The target was the Smr domain-containing protein from Candidatus Lokiarchaeota archaeon.

Target sequence: MELDIHGMTLLEAIDEIVYSLEECRTKGDNEMNIIHGFRHGKVLKDYVQSKGFIKEMKKAGFTLIRKESQNQGQSLFNIRNV

Starting minibinder sequence: SPEQIARAEALLDYLREKREQGDTSLALMKDALAQMRAIFADVDDEDLRDFLEVMEGKTSYTTRDMYLMLAVVSHQVQKLKKAAA

Computed backbone of the complex, before any changes:
Amino acid sequence: MELDIHGMTLLEAIDEIVYSLEECRTKGDNEMNIIHGFRHGKVLKDYVQSKGFIKEMKKAGFTLIRKESQNQGQSLFNIRNV
Amino acid sequence: SPEQIARAEALLDYLREKREQGDTSLALMKDALAQMRAIFADVDDEDLRDFLEVMEGKTSYTTRDMYLMLAVVSHQVQKLKKAAA
């Protein structure tokens, strides 16, 4: 699944990511690509790539494993079942 | 409507504060679900309806449940804003 969070606040992004991850669980999709940018989306990029983001998503019931991305404006994750 | 959006955004602010405090008490969560029903009463969305039925049937709530509730409210707000544009 792909989600574009550029232009969102951090709080909006958290909520939309959680909503999309639950949609992934329902559909059996185990991959999430988050589009955030890197030059003009630095706050969102730094958060999504942080350990704090991984911890926050675990609180929401999702275990994410970051994958290597070919694009600095995107972060790719596998969604592990718990 | 602008009134629906305003009520929903107030609910978001309130629940985000409660999430920060780690508060998922039965009374809090039941009240929040009742507010969602009132605010979104005219929204014809099967996923919202199913979510509310599942949550209303629970006897205790976790941190995960709070995250999902906020996600659902936030998603409905974005849909209402897009419809108003």

All structures and mutation effects were obtained by computation, not measured in experiments.

The first candidate changed the binder's Arg19 to Val and Gln78 to Met, and was far inferior to the starting design by the score. Arg19, in helix 1, had formed a salt bridge with target Asp15, while Gln78, in helix 4, had grazed target Glu12 and Glu16. Nonpolar replacements may have suited this acidic surface poorly, but the complex could not be modelled reliably. The starting design remained the reference.

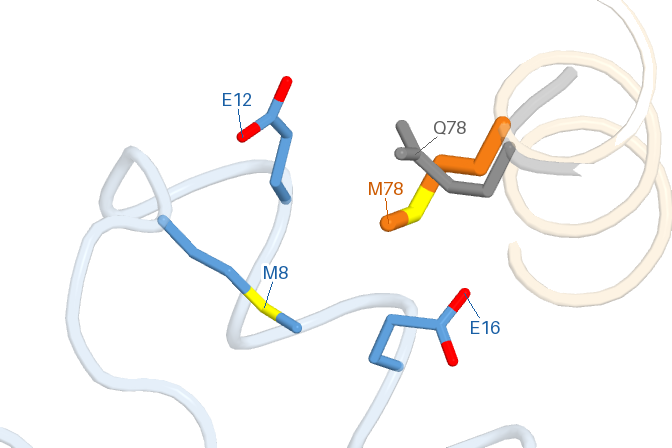
Gln78 to Met near target Met8, Glu12 and Glu16, with the old side chain gray, the new one orange and target residues blue. Here and below, any dashes link polar atoms that lie close in one sampled model; the text goes by what most predictions agree on, which may be fewer bonds.

Arg16 to Val with Val72 to Thr was predicted to diminish binding. In helix 1, Arg16 had rested against target Leu11 and paired with target Asp15, whereas the short, uncharged valine made no lasting contact. Binder position 72 only brushed target Tyr19 either way, so the arginine was the likelier loss. Neither mutation was kept.

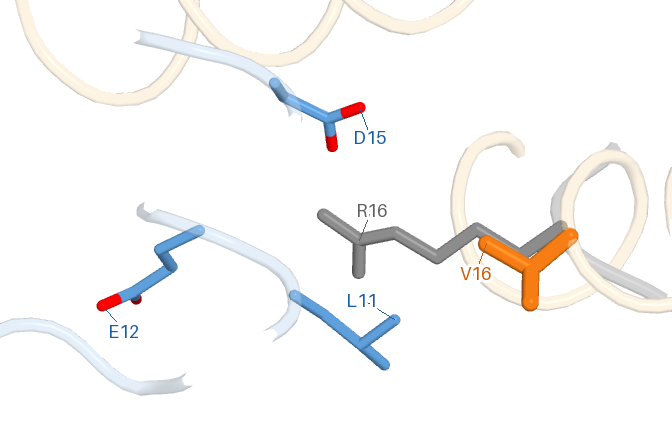
Arg16 to Val, with target Leu11, Glu12 and Asp15.

Predicted affinity increased with Asp47 to Lys and Leu70 to Ile. Asp47, in helix 3, had no steady partner, but the longer, positive lysine formed a salt bridge with target Glu23. Ile70, like the leucine, scarcely touched target Asp15. The binder also gained hydrogen bonds from Ser74 to target Asp15 and from His75 to target Glu16. The charge reversal was a plausible cause, though it was not tested alone. This candidate became the reference.

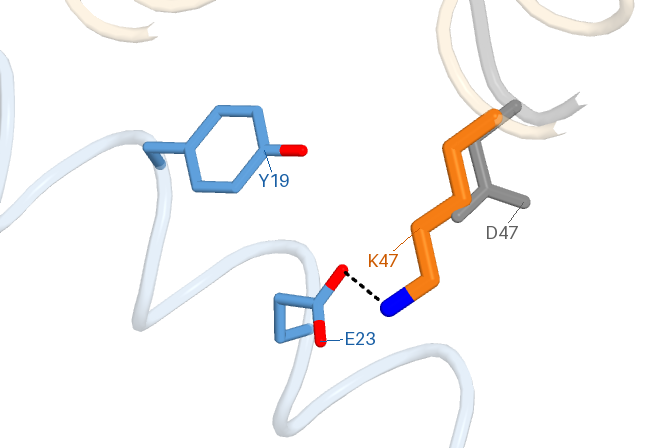
Asp47 to Lys, with target Tyr19 and Glu23.

Phe51 to His, also in helix 3, was predicted to be helpful. The phenylalanine had made no consistent contact, while the histidine lightly touched target Tyr19 and Glu22. A polar ring may have suited that partly charged surface better, although such faint contacts explained little. His51 joined the reference.

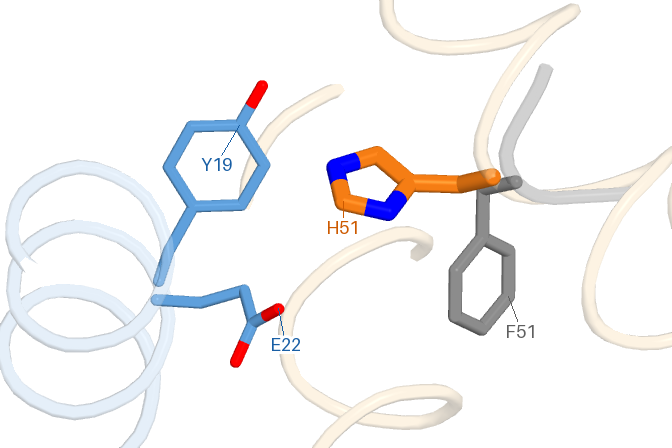
Phe51 to His, with target Tyr19 and Glu22.

Arg64 to Leu and Tyr67 to Arg, both in helix 4, were together predicted to destabilize the complex. Leu64 escaped the arginine's like-charge proximity to target Arg25 and retained target Ala60, but lost Gly61. Tyr67 had lain against target Val18, Glu56, Lys59 and Ala60, with a hydrogen bond to Glu56. Arg67 kept only Val18 and Ala60, adding a salt bridge to Asp15. Further bridges, from binder Arg19 to target Glu56 and binder Lys81 to target Glu12, apparently did not compensate, and the pair was dropped.

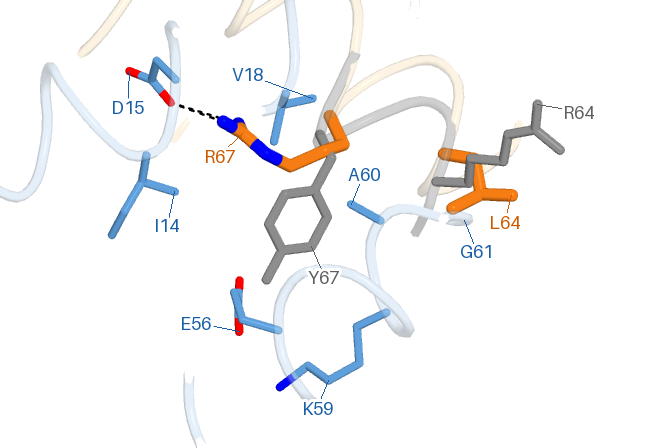
Tyr67 to Arg and Arg64 to Leu, with target Asp15, Val18, Glu56, Lys59, Ala60 and Gly61.

The candidate carrying His51 to Val and Ile70 to Lys was inferior by the score. Val51 lost the histidine's light contacts. Lys70 formed a salt bridge with target Asp15, but binder Ser74 lost its hydrogen bond to that residue, perhaps through competition. Binder Lys47 also stopped packing against target Glu23, and binder Arg19 came near the like-charged target Lys59. The reference stood.

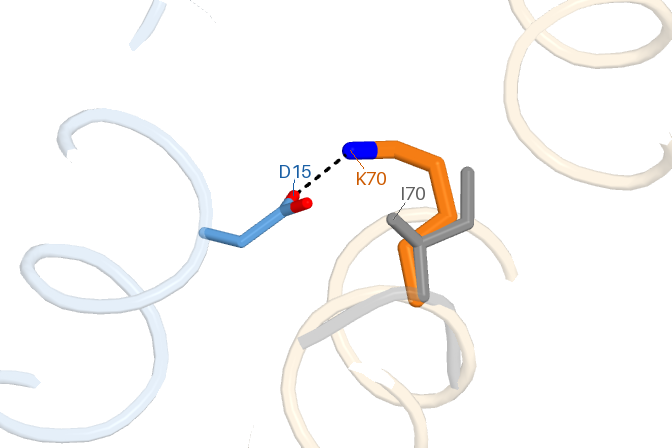
Ile70 to Lys, with target Asp15.

Combining His51 to Phe with Tyr67 to Asn was predicted to be very harmful, and both were discarded. No trustworthy binding pose emerged. An earlier reference had accommodated Phe51, so suspicion fell mainly on the loss of Tyr67 and its broad contact with the target.

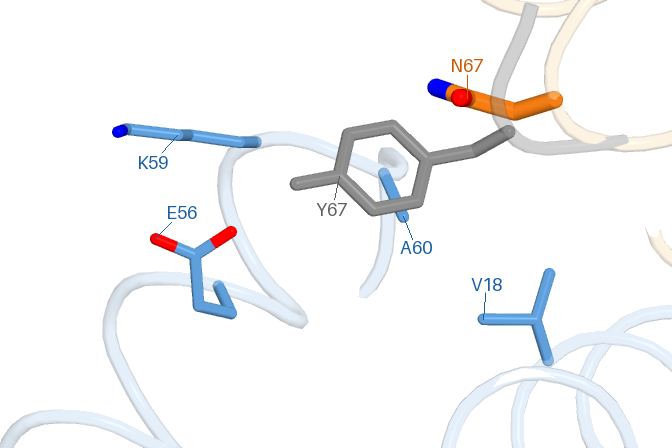
Tyr67 to Asn, with target Val18, Glu56, Lys59 and Ala60.

On its own, Tyr67 to His sharply decreased predicted affinity and was rejected. The histidine still lay against target Lys59 and Ala60, but lost Val18 and Glu56, including the hydrogen bond. An aromatic ring was evidently not enough; the site seemed to need tyrosine's reach and perhaps its hydroxyl.

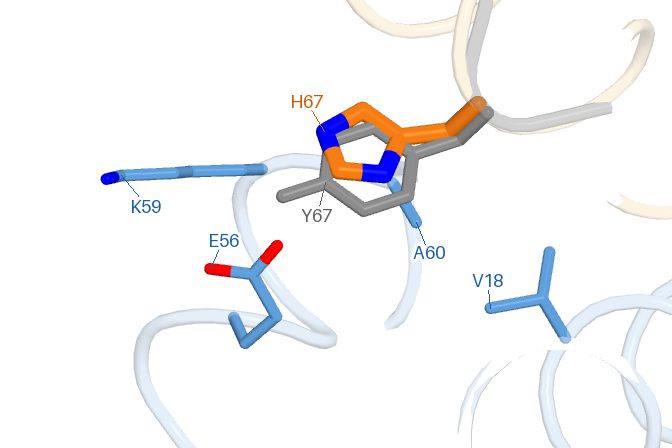
Tyr67 to His, with target Val18, Glu56, Lys59 and Ala60.

Tyr67 to Asn with His75 to Arg was predicted to destabilize the complex severely. In the reference, His75 hydrogen-bonded to target Glu16 and packed against target Tyr19. The candidate could not be placed on the target with confidence, so the arginine's own effect stayed unknown. Neither mutation was retained.

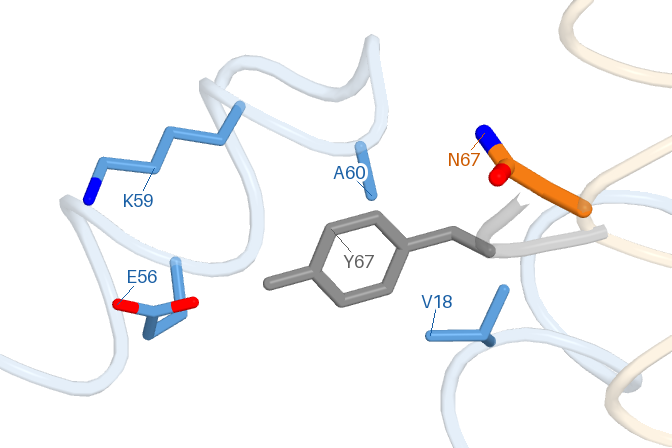
Tyr67 to Asn, with target Val18, Glu56, Lys59 and Ala60.

Ala10 to Glu was predicted to be harmless, with no clear gain. Neither side chain at this helix 1 position engaged the target, which probably explained the tolerance. Binder Lys47 lost its packing against target Glu23 at no evident cost. The reference kept Ala10.

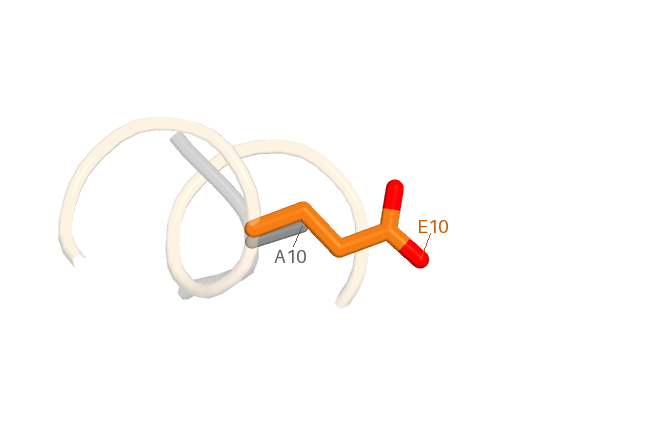
Ala10 to Glu, with no target residue close enough to be drawn.

Changing Arg19 to Leu was predicted to diminish binding. In this reference the arginine only skimmed target Asp15, and the leucine had no steady contact. Binder Tyr67 also slipped off target Val18. As with the earlier valine, removing a positive charge near the acidic patch may have mattered. Arg19 stayed.

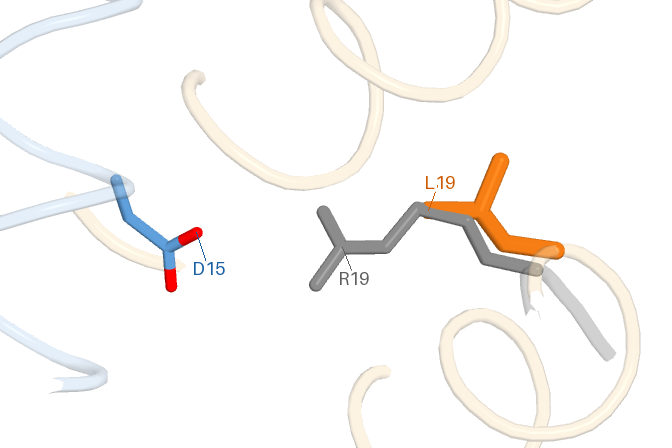
Arg19 to Leu, with target Asp15.

Tested alone, Tyr67 to Asn was far inferior by the score and was set aside. The small amide only grazed target Val18, Lys59 and Ala60, and the hydrogen bond to Glu56 disappeared. Binder Arg16 also lost target Leu11, and binder Arg64 lost target Ala60, suggesting that the tyrosine seated the wider interface. This mutation could by itself have accounted for both earlier results involving Asn67.

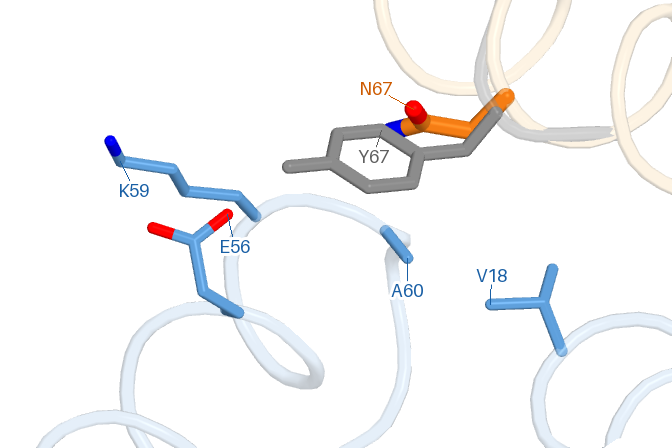
Tyr67 to Asn, with target Val18, Glu56, Lys59 and Ala60.

Predicted affinity decreased steeply with Ile70 to Tyr and Val72 to Met. Tyr70 pressed against target Asp15, but binder Arg16 lost both its salt bridge there and its contact with target Leu11. Met72 only brushed target Tyr19, against which the valine had packed in this reference, and binder Tyr67 lost target Val18. The larger side chains may have displaced better contacts, and neither was adopted.

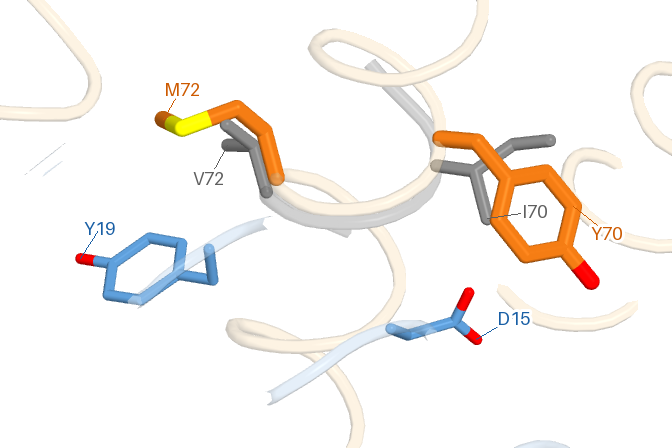
Val72 to Met and Ile70 to Tyr, with target Asp15 and Tyr19.

Tyr67 to Gln together with Gln78 to Arg was predicted to be strongly harmful. Of the tyrosine's partners, Gln67 held only target Val18. Arg78 gained a salt bridge with target Glu12 and packing against Met8 and Glu16, while binder Ala71 met target Asp15 and binder Arg16 left target Leu11. Any benefit from Arg78 was probably outweighed by the missing tyrosine. The reference was unchanged.

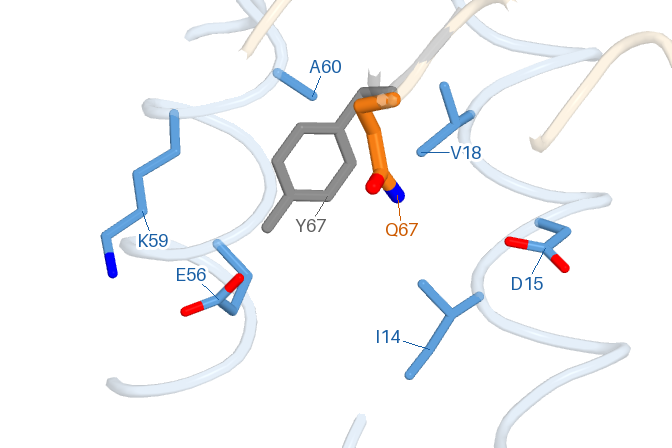
Tyr67 to Gln, with target Val18, Glu56, Lys59 and Ala60.

The pairing of Thr63 to Val and His75 to Gly was predicted to diminish binding greatly and was not kept. Binder position 63 remained in faint contact with target Lys59. Gly75, lacking a side chain, gave up target Glu16 and Tyr19 and may have loosened helix 4. Consistent with that, binder Val72 lost target Tyr19 and binder Ser74 lost its hydrogen bond to target Asp15, although binder Arg19 regained its bridge there.

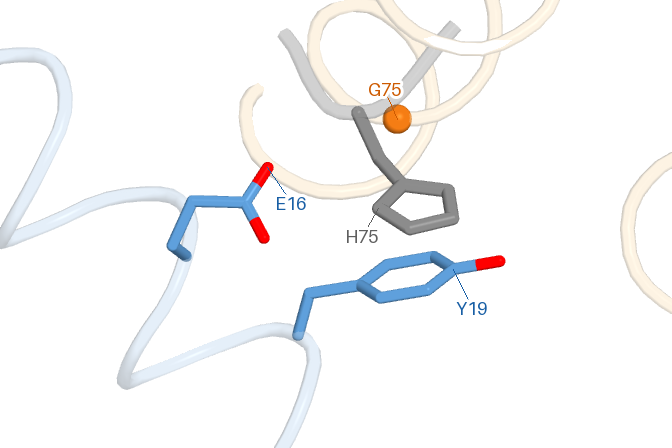
His75 to Gly, with target Glu16 and Tyr19.

With Leu68 to Lys and Ala71 to Asn, both in helix 4, the candidate was far inferior by the score. Leu68 had packed against target Glu22, and Ala71 against target Val18 and Tyr19. A larger, polar residue may have fitted poorly in the alanine's hydrophobic niche, but without a dependable pose neither mutation could be singled out. Both were dropped.

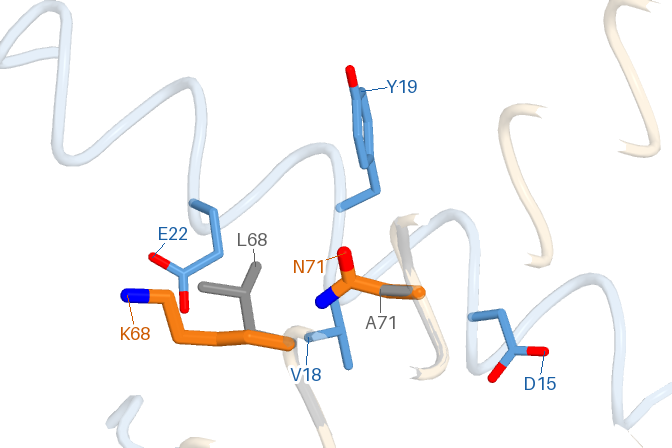
Ala71 to Asn and Leu68 to Lys, with target Val18, Tyr19 and Glu22.

Arg64 to Leu plus Ala71 to Trp was predicted to destabilize the complex badly, leaving the reference in place. Again no credible pose was found. Leu64 had allowed one in an earlier candidate, so the bulky tryptophan, crowding target Val18 and Tyr19, was the likelier cause.

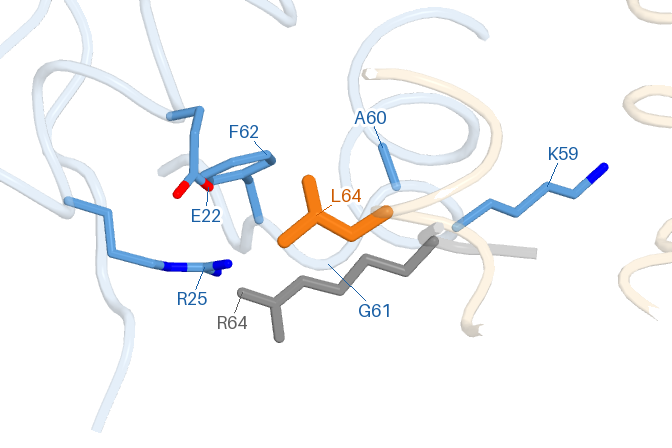
Arg64 to Leu, with target Glu22, Arg25, Ala60 and Gly61.

Ala41 to Pro and Gly57 to Ala were together predicted to boost binding. Neither position made steady contact with the target before or after, so contacts did not explain the gain. Proline may have stiffened the loop at position 41, and alanine, which favors helices more than glycine does, may have steadied helix 3. Both were carried forward.

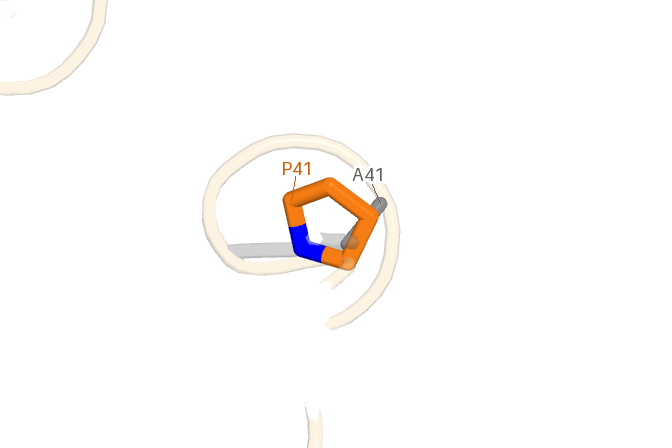
Ala41 to Pro, with no target residue close enough to be drawn.

That candidate was the best overall, far superior to the starting design by the score and with a confidently predicted interface. It carried Ala41 to Pro, Asp47 to Lys, Phe51 to His, Gly57 to Ala and Leu70 to Ile.

Final sequence: SPEQIARAEALLDYLREKREQGDTSLALMKDALAQMRAIFPDVDDEKLRDHLEVMEAKTSYTTRDMYLMIAVVSHQVQKLKKAAA

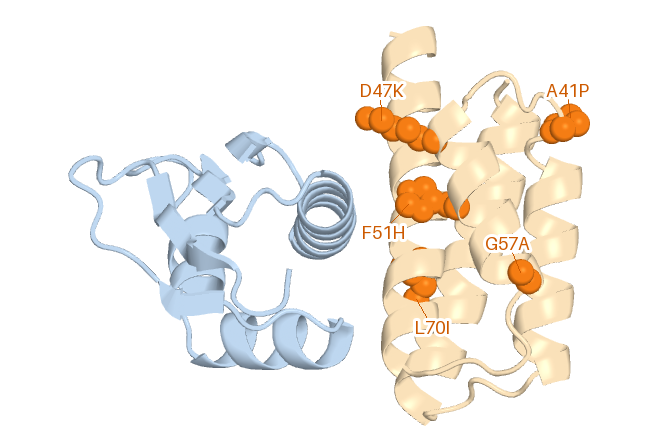
The final complex, with the target pale blue, the binder pale orange and side chains that differ from the start as orange spheres.

The predictions favored an interface carried by binder helix 4, with Tyr67 spanning target Val18, Glu56, Lys59 and Ala60. Every candidate that replaced it fared worse. They also appeared to favor a small, nonpolar Ala71 against target Val18 and Tyr19, flanked by Val72 on Tyr19, Leu68 on Glu22 and Arg64 on Ala60 and Gly61, though these positions were only changed in pairs.

Along the target's acidic surface, the favored design offered hydrogen bonds from Ser74 to Asp15, His75 to Glu16 and Gln78 to Glu12. It placed positive side chains alongside: Arg16 and Arg19 by target Asp15, and Lys47 at target Glu23. A polar ring at binder position 51 was also preferred, and backbone-steadying residues away from the interface seemed to help. The predictions argued against aliphatic replacements for Arg16 or Arg19, extra bulk at binder positions 70 to 72, glycine at 75, and new salt bridges gained at the expense of existing packing and hydrogen bonds.